# Mutating a nanobody against L-dopachrome isomerase

The target is L-dopachrome isomerase from Desulfovibrionaceae.

Target sequence: MPCIKIETNVSLDPAKAKALALKLAQDLAAPIGKPVDRILAVIEPGMALSYRGTSDPAAFVELKSIGLTADDCPALAVFIGEFLERELGVPASMGLIEFKPLDPGFTGVNKGTVAKPAN

Starting nanobody, numbered sequentially along the chain: EVQLVESGGGVVQPGGSLRLSCVASRIDFSGTDMAWYRQTPGNQRDWLATIDPDGKTFYADSVKGRFTVSRDNAKNTVYLQMNSLRPEDTALYYCRDMLYGYWGQGTLVTVSS

Structure prediction before any mutation:
Amino acid sequence: MPCIKIETNVSLDPAKAKALALKLAQDLAAPIGKPVDRILAVIEPGMALSYRGTSDPAAFVELKSIGLTADDCPALAVFIGEFLERELGVPASMGLIEFKPLDPGFTGVNKGTVAKPAN
Amino acid sequence: EVQLVESGGGVVQPGGSLRLSCVASRIDFSGTDMAWYRQTPGNQRDWLATIDPDGKTFYADSVKGRFTVSRDNAKNTVYLQMNSLRPEDTALYYCRDMLYGYWGQGTLVTVSS
Repeated sequence: MPCIKIETNVSLDPAKAKALALKLAQDLAAPIGKPVDRILAVIEPGMALSYRGTSDPAAFVELKSIGLTADDCPALAVFIGEFLERELGVPASMGLIEFKPLDPGFTGVNKGTVAKPAN
Repeated sequence: EVQLVESGGGVVQPGGSLRLSCVASRIDFSGTDMAWYRQTPGNQRDWLATIDPDGKTFYADSVKGRFTVSRDNAKNTVYLQMNSLRPEDTALYYCRDMLYGYWGQGTLVTVSS
């Protein structure tokens, strides 16, 4: 169950933000090795945000996933950096990424947890 | 300690078929998503296919229609049936436990005439 959220000070109209969330999930599937229907993607544009002492284009990215290991993270950081540059015009150096493994017992979906699915 | 052991790799001509196997031990295999990846020298591992505990399958576009992933929970085994093989399918093939992120050692597939 991957979950990715991008918070950025870049402005997007609602239709473009929705399309970008769909594209983010589609593009993440291969790098993270999980099908797109397991991916939650969130885009939050127009945020009040500063980084490196400026209000220049920047982003905070959280990528959380069951089974994520530290060895996965360098390649995912490349993917995320390229996505930020290509789609938002945010330099990769202006994107801060938090990677976090999810525990199956602390991840809820469909009225259950991944460890204990609803019957 | 968790072990994932791939087998079934070899040399095959273009258009040929191979079936890879991955036997898992010391994991809750029946409750775990299993995946296949491949790697060429100097590149990152590429995801190919995932199968969930209920047998639902998902494929990378590059292999959809040619590769089929399946599982036998009684044997703690996941399979990759590879058909219509091409020279670009030449790689080291890995299985992966997607719950905890464990990797196998890999099995080499070479597609050449």

All structures and binding outcomes here are computed predictions, not measurements.

## D to N at position 33, F to E at position 58

The binder's D33, in CDR1, forms a salt bridge with target R38, while its F58, in CDR2, rests against target P35 and D37. When it comes to these two mutations, predicted binding gets worse, and the starting design remains the running best. No reliable pose emerges. Losing a charge pair or placing an acid near D37 could each be responsible.

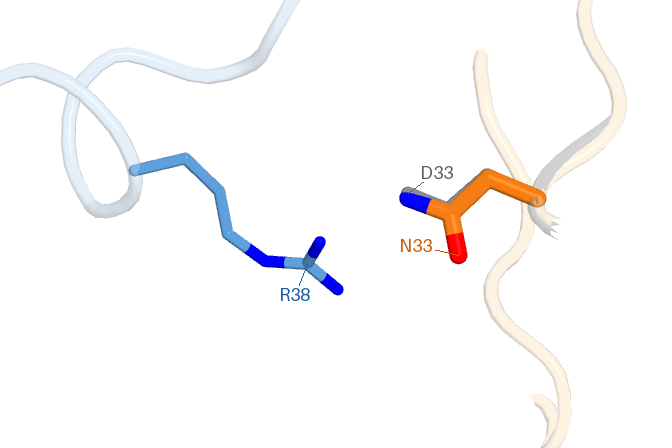
D to N at position 33, overlaid on the earlier pose near R38, with the old side chain gray, the new one orange and target residues blue. In every panel, a dashed line is a polar contact in that particular model; the text counts only contacts that most of the models share.

## K to Y at position 56, F to Y at position 58, L to Y at position 99

In CDR2, K56 pairs with target D37, and F58 touches P35 and D37. L99, in CDR3, lies against target P104 and makes a backbone hydrogen bond with G67. Our model suggests that the three tyrosines hinder recognition of the target. The pose is uncertain, and lost charge cannot be separated from added bulk.

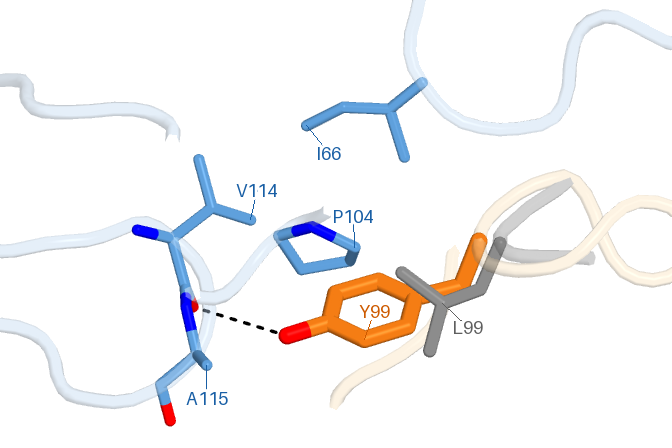
L to Y at position 99, with target I66, P104, V114 and A115.

## G to L at position 101

G101, in CDR3, only grazes target G67 and T69. In silico, leucine here should lower affinity. The variant has no dependable pose, perhaps because a large hydrophobic side chain crowds this target loop.

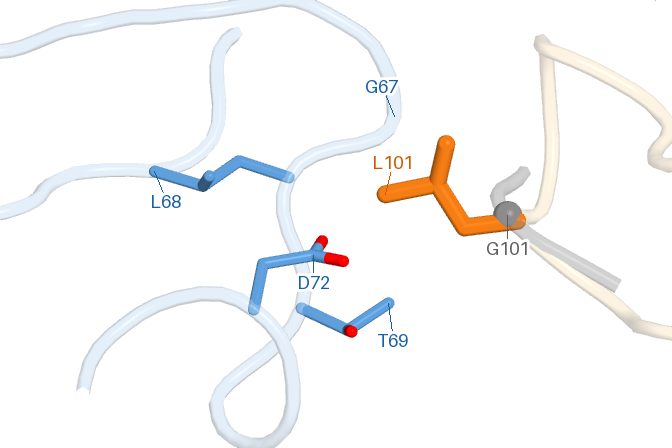
G to L at position 101, overlaid on the earlier pose near target G67, L68, T69 and D72.

## T to N at position 50

T50, in CDR2, hydrogen-bonds to the backbone of target G33. Introduced into the running best, asparagine produces a predicted loss in binding. Its placement is unresolved. Asparagine can also donate hydrogen bonds, but its longer reach may not suit this one.

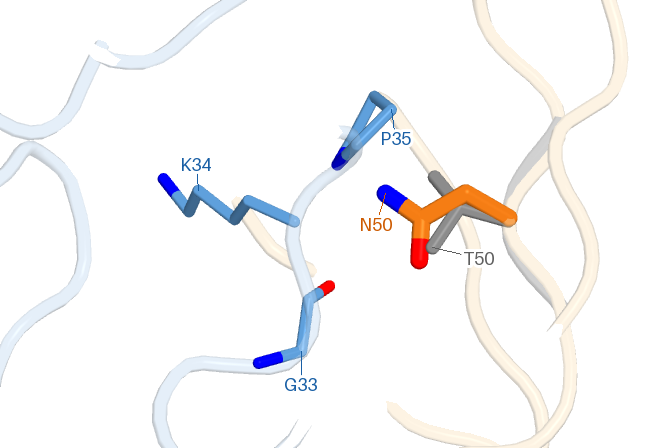
T to N at position 50, overlaid on the earlier pose near target G33, K34 and P35.

## G to S at position 101

The binder's G101 has no side chain and just brushes target G67 and T69. For the serine variant, predicted affinity rises sharply, making it the running best. S101 nestles against G67 and hydrogen-bonds to its backbone. A small hydroxyl-bearing side chain apparently fits where leucine does not, and satisfies an exposed backbone group.

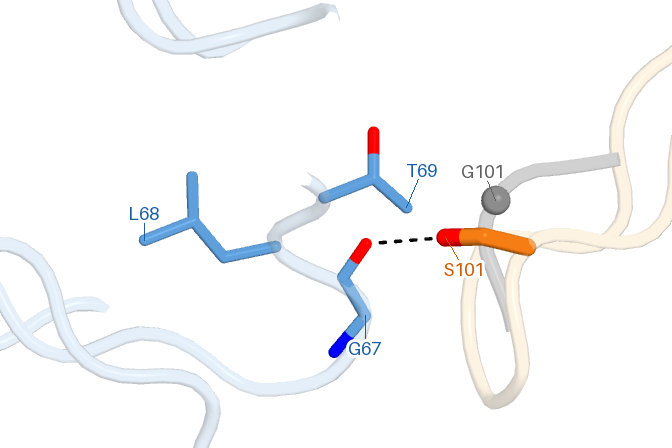
G to S at position 101, with target G67, L68 and T69.

## D to R at position 52

D52, in CDR2, forms a salt bridge with target R38. With arginine in its place, predicted binding gets much worse. No trustworthy pose is found. A long, positive side chain at this spot probably crowds or repels R38.

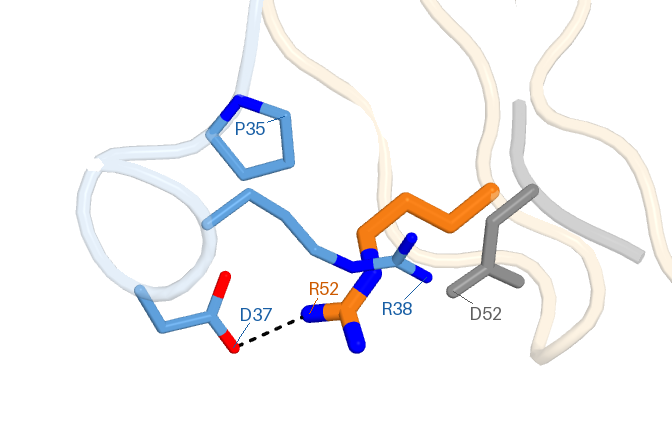
D to R at position 52, with target P35, D37 and R38.

## D to E at position 33, T to L at position 50, R to V at position 96

The binder's D33 pairs with target R38, and T50 bonds to the target's G33 backbone. R96, in CDR3, makes a salt bridge with target D72 and a hydrogen bond to the G67 backbone. Our model suggests that these mutations severely hinder recognition. The complex is poorly defined, and with three polar contacts disturbed together, no single mutation can be blamed.

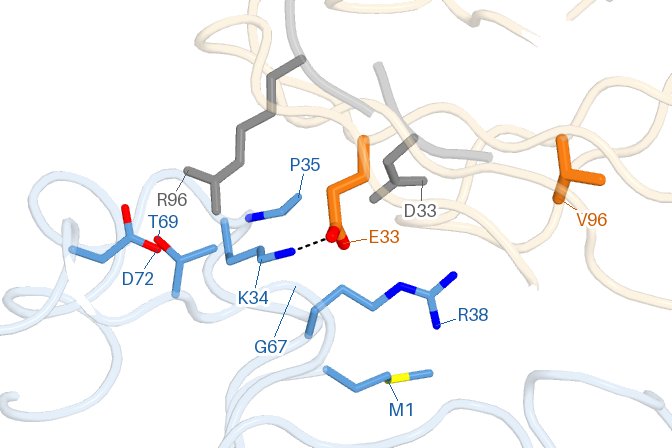
D to E at position 33 and R to V at position 96, with target residues including R38, G67 and D72.

## D to N at position 33

The binder's D33 offers its carboxylate to target R38. In silico, asparagine alone should greatly lower affinity. The prediction settles on no clear pose. Since asparagine keeps nearly the same shape, the negative charge is probably what matters.

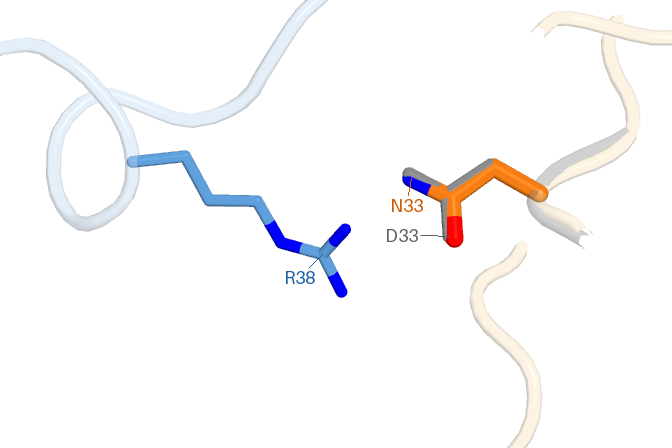
D to N at position 33, overlaid on the earlier pose beside target R38.

## F to L at position 58, R to K at position 96

In the running best, F58 leans on target P35, and R96 holds target D72 and G67. Introduced together, these mutations produce a large predicted loss in binding. The pose is doubtful. Lysine keeps the charge but may not span two partners as arginine's guanidinium does, although this variant does not isolate that effect.

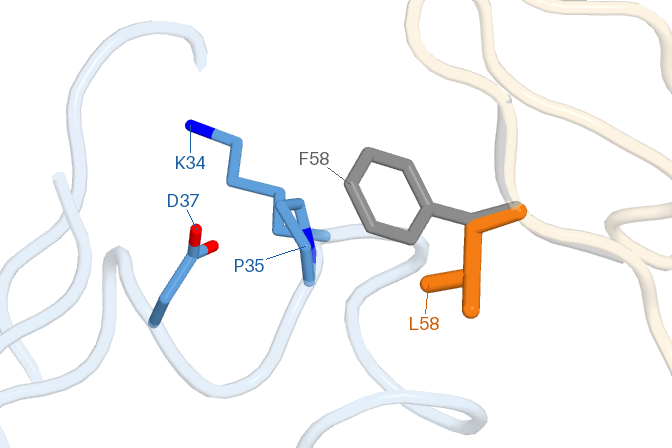
F to L at position 58, overlaid on the earlier pose near target K34, P35 and D37.

## M to F at position 98

M98, in CDR3, lies against target K34. For the phenylalanine variant, predicted affinity falls steeply. No convincing complex forms in the model. A flexible methionine may follow the target's surface where a rigid ring cannot.

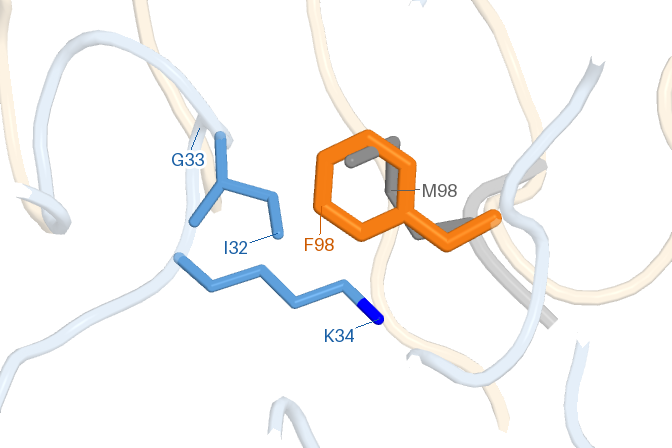
M to F at position 98, overlaid on the earlier pose near target I32, G33 and K34.

## D to V at position 52, P to R at position 53, F to L at position 58

All three sit in CDR2: D52 pairs with target R38, P53 makes no lasting contact, and F58 touches target P35. When it comes to this trio, predicted binding gets better, and all three are carried forward.

V52 packs against target P35 and R38, and L58 against K34. R53 sits near R38, a normally unfavorable meeting of like charges. The salt bridge from position 52 is therefore dispensable in this setting, possibly because nonpolar packing compensates while D33 still pairs with R38. No one mutation can take the credit.

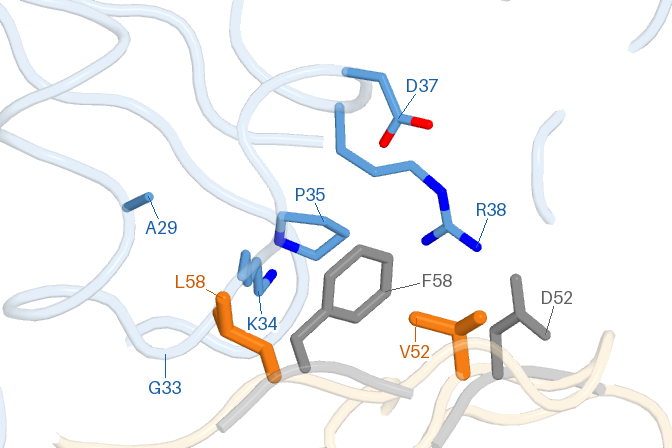
F to L at position 58 and D to V at position 52, with target residues including K34, P35 and R38.

## D to F at position 33, L to V at position 58, R to Y at position 96

The binder's D33 pairs with target R38, L58 touches K34, and R96 engages D72 and G67. Our model suggests that this combination strongly hinders recognition. It gives no credible pose. Replacing two salt-bridging residues with neutral rings is a plausible cause.

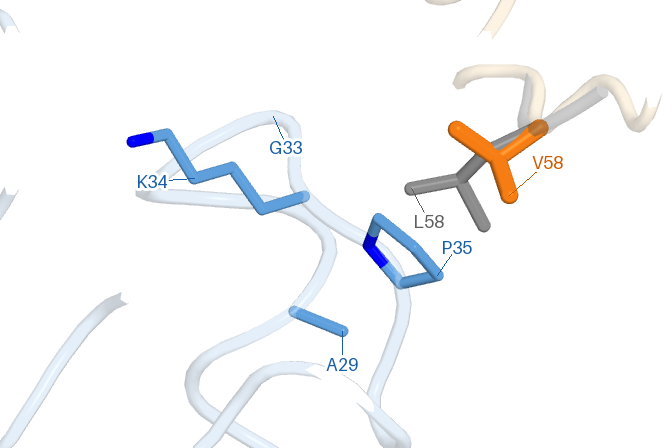
L to V at position 58, overlaid on the earlier pose near target A29, G33, K34 and P35.

## L to V at position 58

The binder's L58 rests on target K34. In silico, valine alone should leave affinity about the same, so leucine stays. V58 touches target K34 and P35. Elsewhere, binder R53 bonds to the target's V114 backbone, K56 packs against D37, and L99 gains a backbone hydrogen bond with G67, all without net benefit. This tolerance points to positions 33 and 96 as the trouble in the preceding variant.

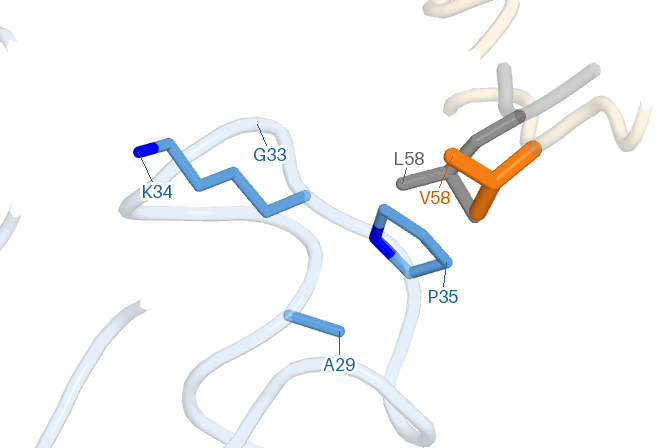
L to V at position 58, with target A29, G33, K34 and P35.

## R to V at position 96

The binder's R96 links target D72 with the G67 backbone. Introduced by itself into the running best, valine produces a large predicted loss in binding. The binder cannot be placed with confidence. A short, nonpolar side chain can make neither interaction, which suggests that arginine is an anchor.

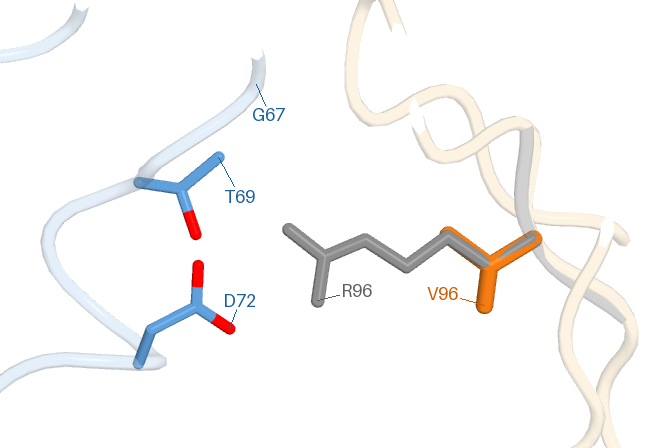
R to V at position 96, overlaid on the earlier pose near target G67, T69 and D72.

## R to I at position 53, L to V at position 99

The binder's R53 lies near the like-charged target R38, and L99 contacts target I66 and P104. For this double variant, predicted affinity stays roughly level, and neither mutation is kept. I53 scarcely reaches R38, while V99 retains both contacts and adds a backbone hydrogen bond with G67. Unless the mutations offset each other, the nearby like charge seems to cost little.

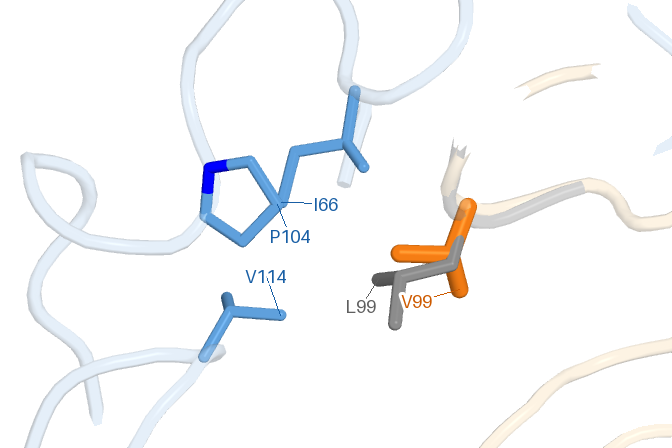
L to V at position 99, with target I66, P104 and V114.

## V to F at position 52, L to Q at position 58, L to V at position 99

The binder's V52 sits against target P35 and R38, L58 against K34, and L99 against I66 and P104. With these three mutations, predicted binding gets much worse. No pose is well supported. Because V99 is tolerated in the preceding variant, suspicion falls on bulk at position 52 or polarity at 58.

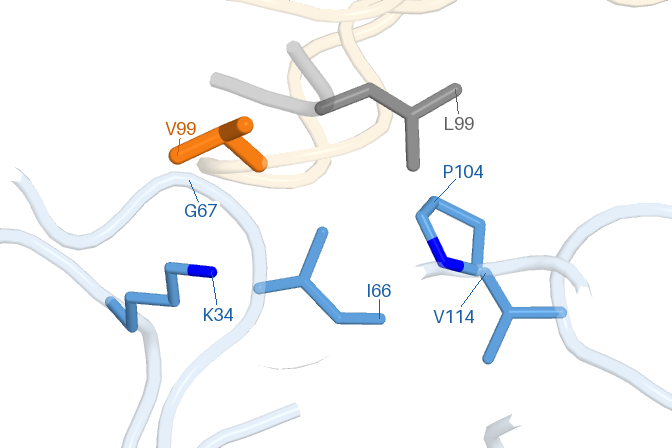
L to V at position 99, with target K34, I66, G67, P104 and V114.

## G to L at position 31, L to N at position 99

G31, in CDR1, has no consistent target contact, while L99 touches target I66 and P104. Our model suggests that this pair enhances recognition, and the variant becomes the running best.

L31 reaches target P117. N99 gives up leucine's packing but makes a backbone hydrogen bond with G67, and binder K56 now packs against target D37. The added nonpolar contact at P117 is a plausible benefit, though neither mutation is tested alone.

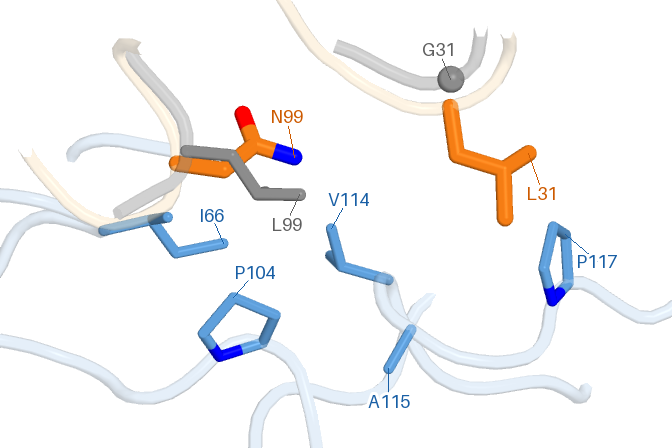
L to N at position 99 and G to L at position 31, with target residues including I66, P104 and P117.

## S to G at position 101

The binder's S101 touches target G67 and hydrogen-bonds to its backbone. In silico, returning to glycine should lower affinity, so serine stays. G101 only skims G67 and T69. Binder M98 gains a backbone hydrogen bond to target K34, and N99 packs against I66, but these apparently fail to replace the hydroxyl's contribution.

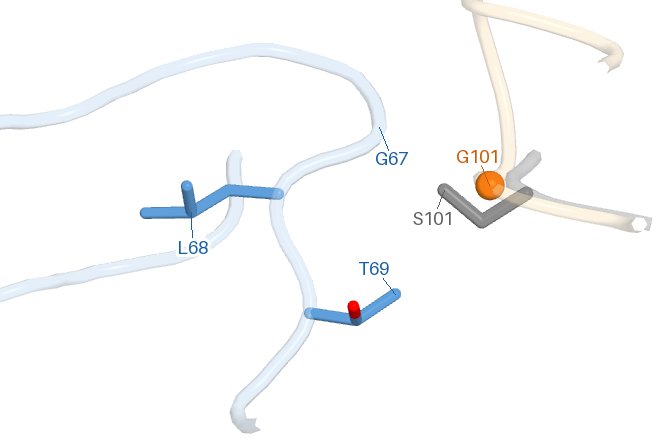
S to G at position 101, with target G67, L68 and T69.

## L to Y at position 31

The binder's L31 lies against target P117. Introduced into the running best, tyrosine produces essentially no net change in predicted binding, and leucine is retained. Y31 also packs on P117, and binder R53 no longer sits close to target R38. The proline seems to accept an aliphatic or an aromatic partner.

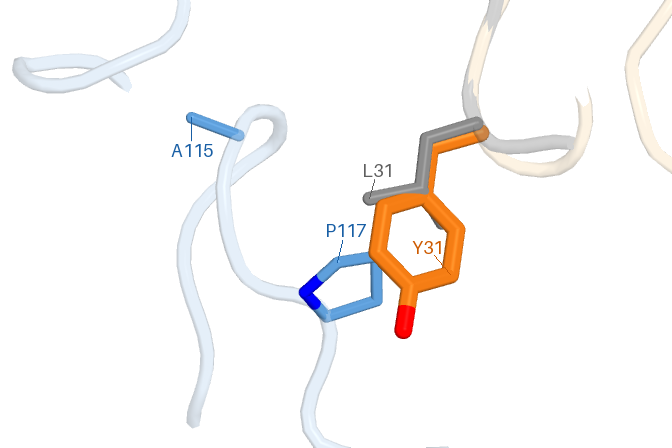
L to Y at position 31, with target A115 and P117.

## The final design

The best design overall has this sequence: EVQLVESGGGVVQPGGSLRLSCVASRIDFSLTDMAWYRQTPGNQRDWLATIVRDGKTLYADSVKGRFTVSRDNAKNTVYLQMNSLRPEDTALYYCRDMNYSYWGQGTLVTVSS

It carries G to L at position 31, D to V at 52, P to R at 53, F to L at 58, L to N at 99 and G to S at 101. Its interface is modelled with confidence, and its predicted binding is far better than that of the start.

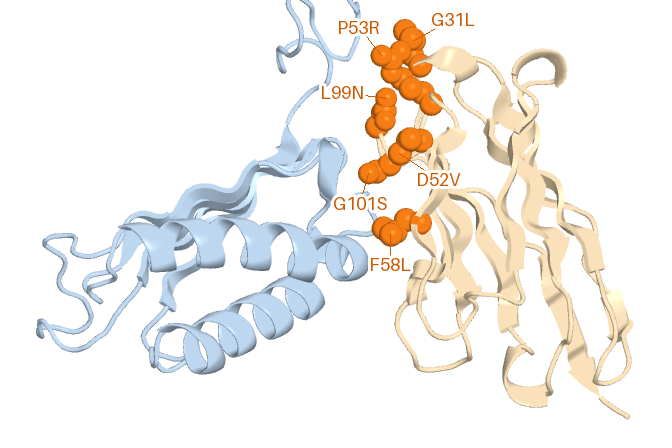
The final complex, with the target pale blue, the binder pale orange and the side chains that differ from the start as orange spheres.

## What this target wants

The predictions favor two charged anchors on the binder: aspartate at position 33 for target R38, and arginine at 96 for target D72 and G67. They also favor hydrogen bonds to the target's backbone, with T50 reaching G33, and both S101 and the main chain of residue 99 reaching G67.

Around these, the favored design uses moderate nonpolar side chains: V52 against target P35 and R38, leucine or valine at 58 and M98 against K34, and leucine or tyrosine at 31 against P117. Binder W47 on target A30 and G33, K56 on D37, and Y100 on P104 complete the interface, though none is tested alone. Positions 53 and 99 appear more forgiving.

The predictions argue against neutralizing either anchor, and against asparagine at 50, arginine at 52, phenylalanine at 98, and either leucine or glycine at 101.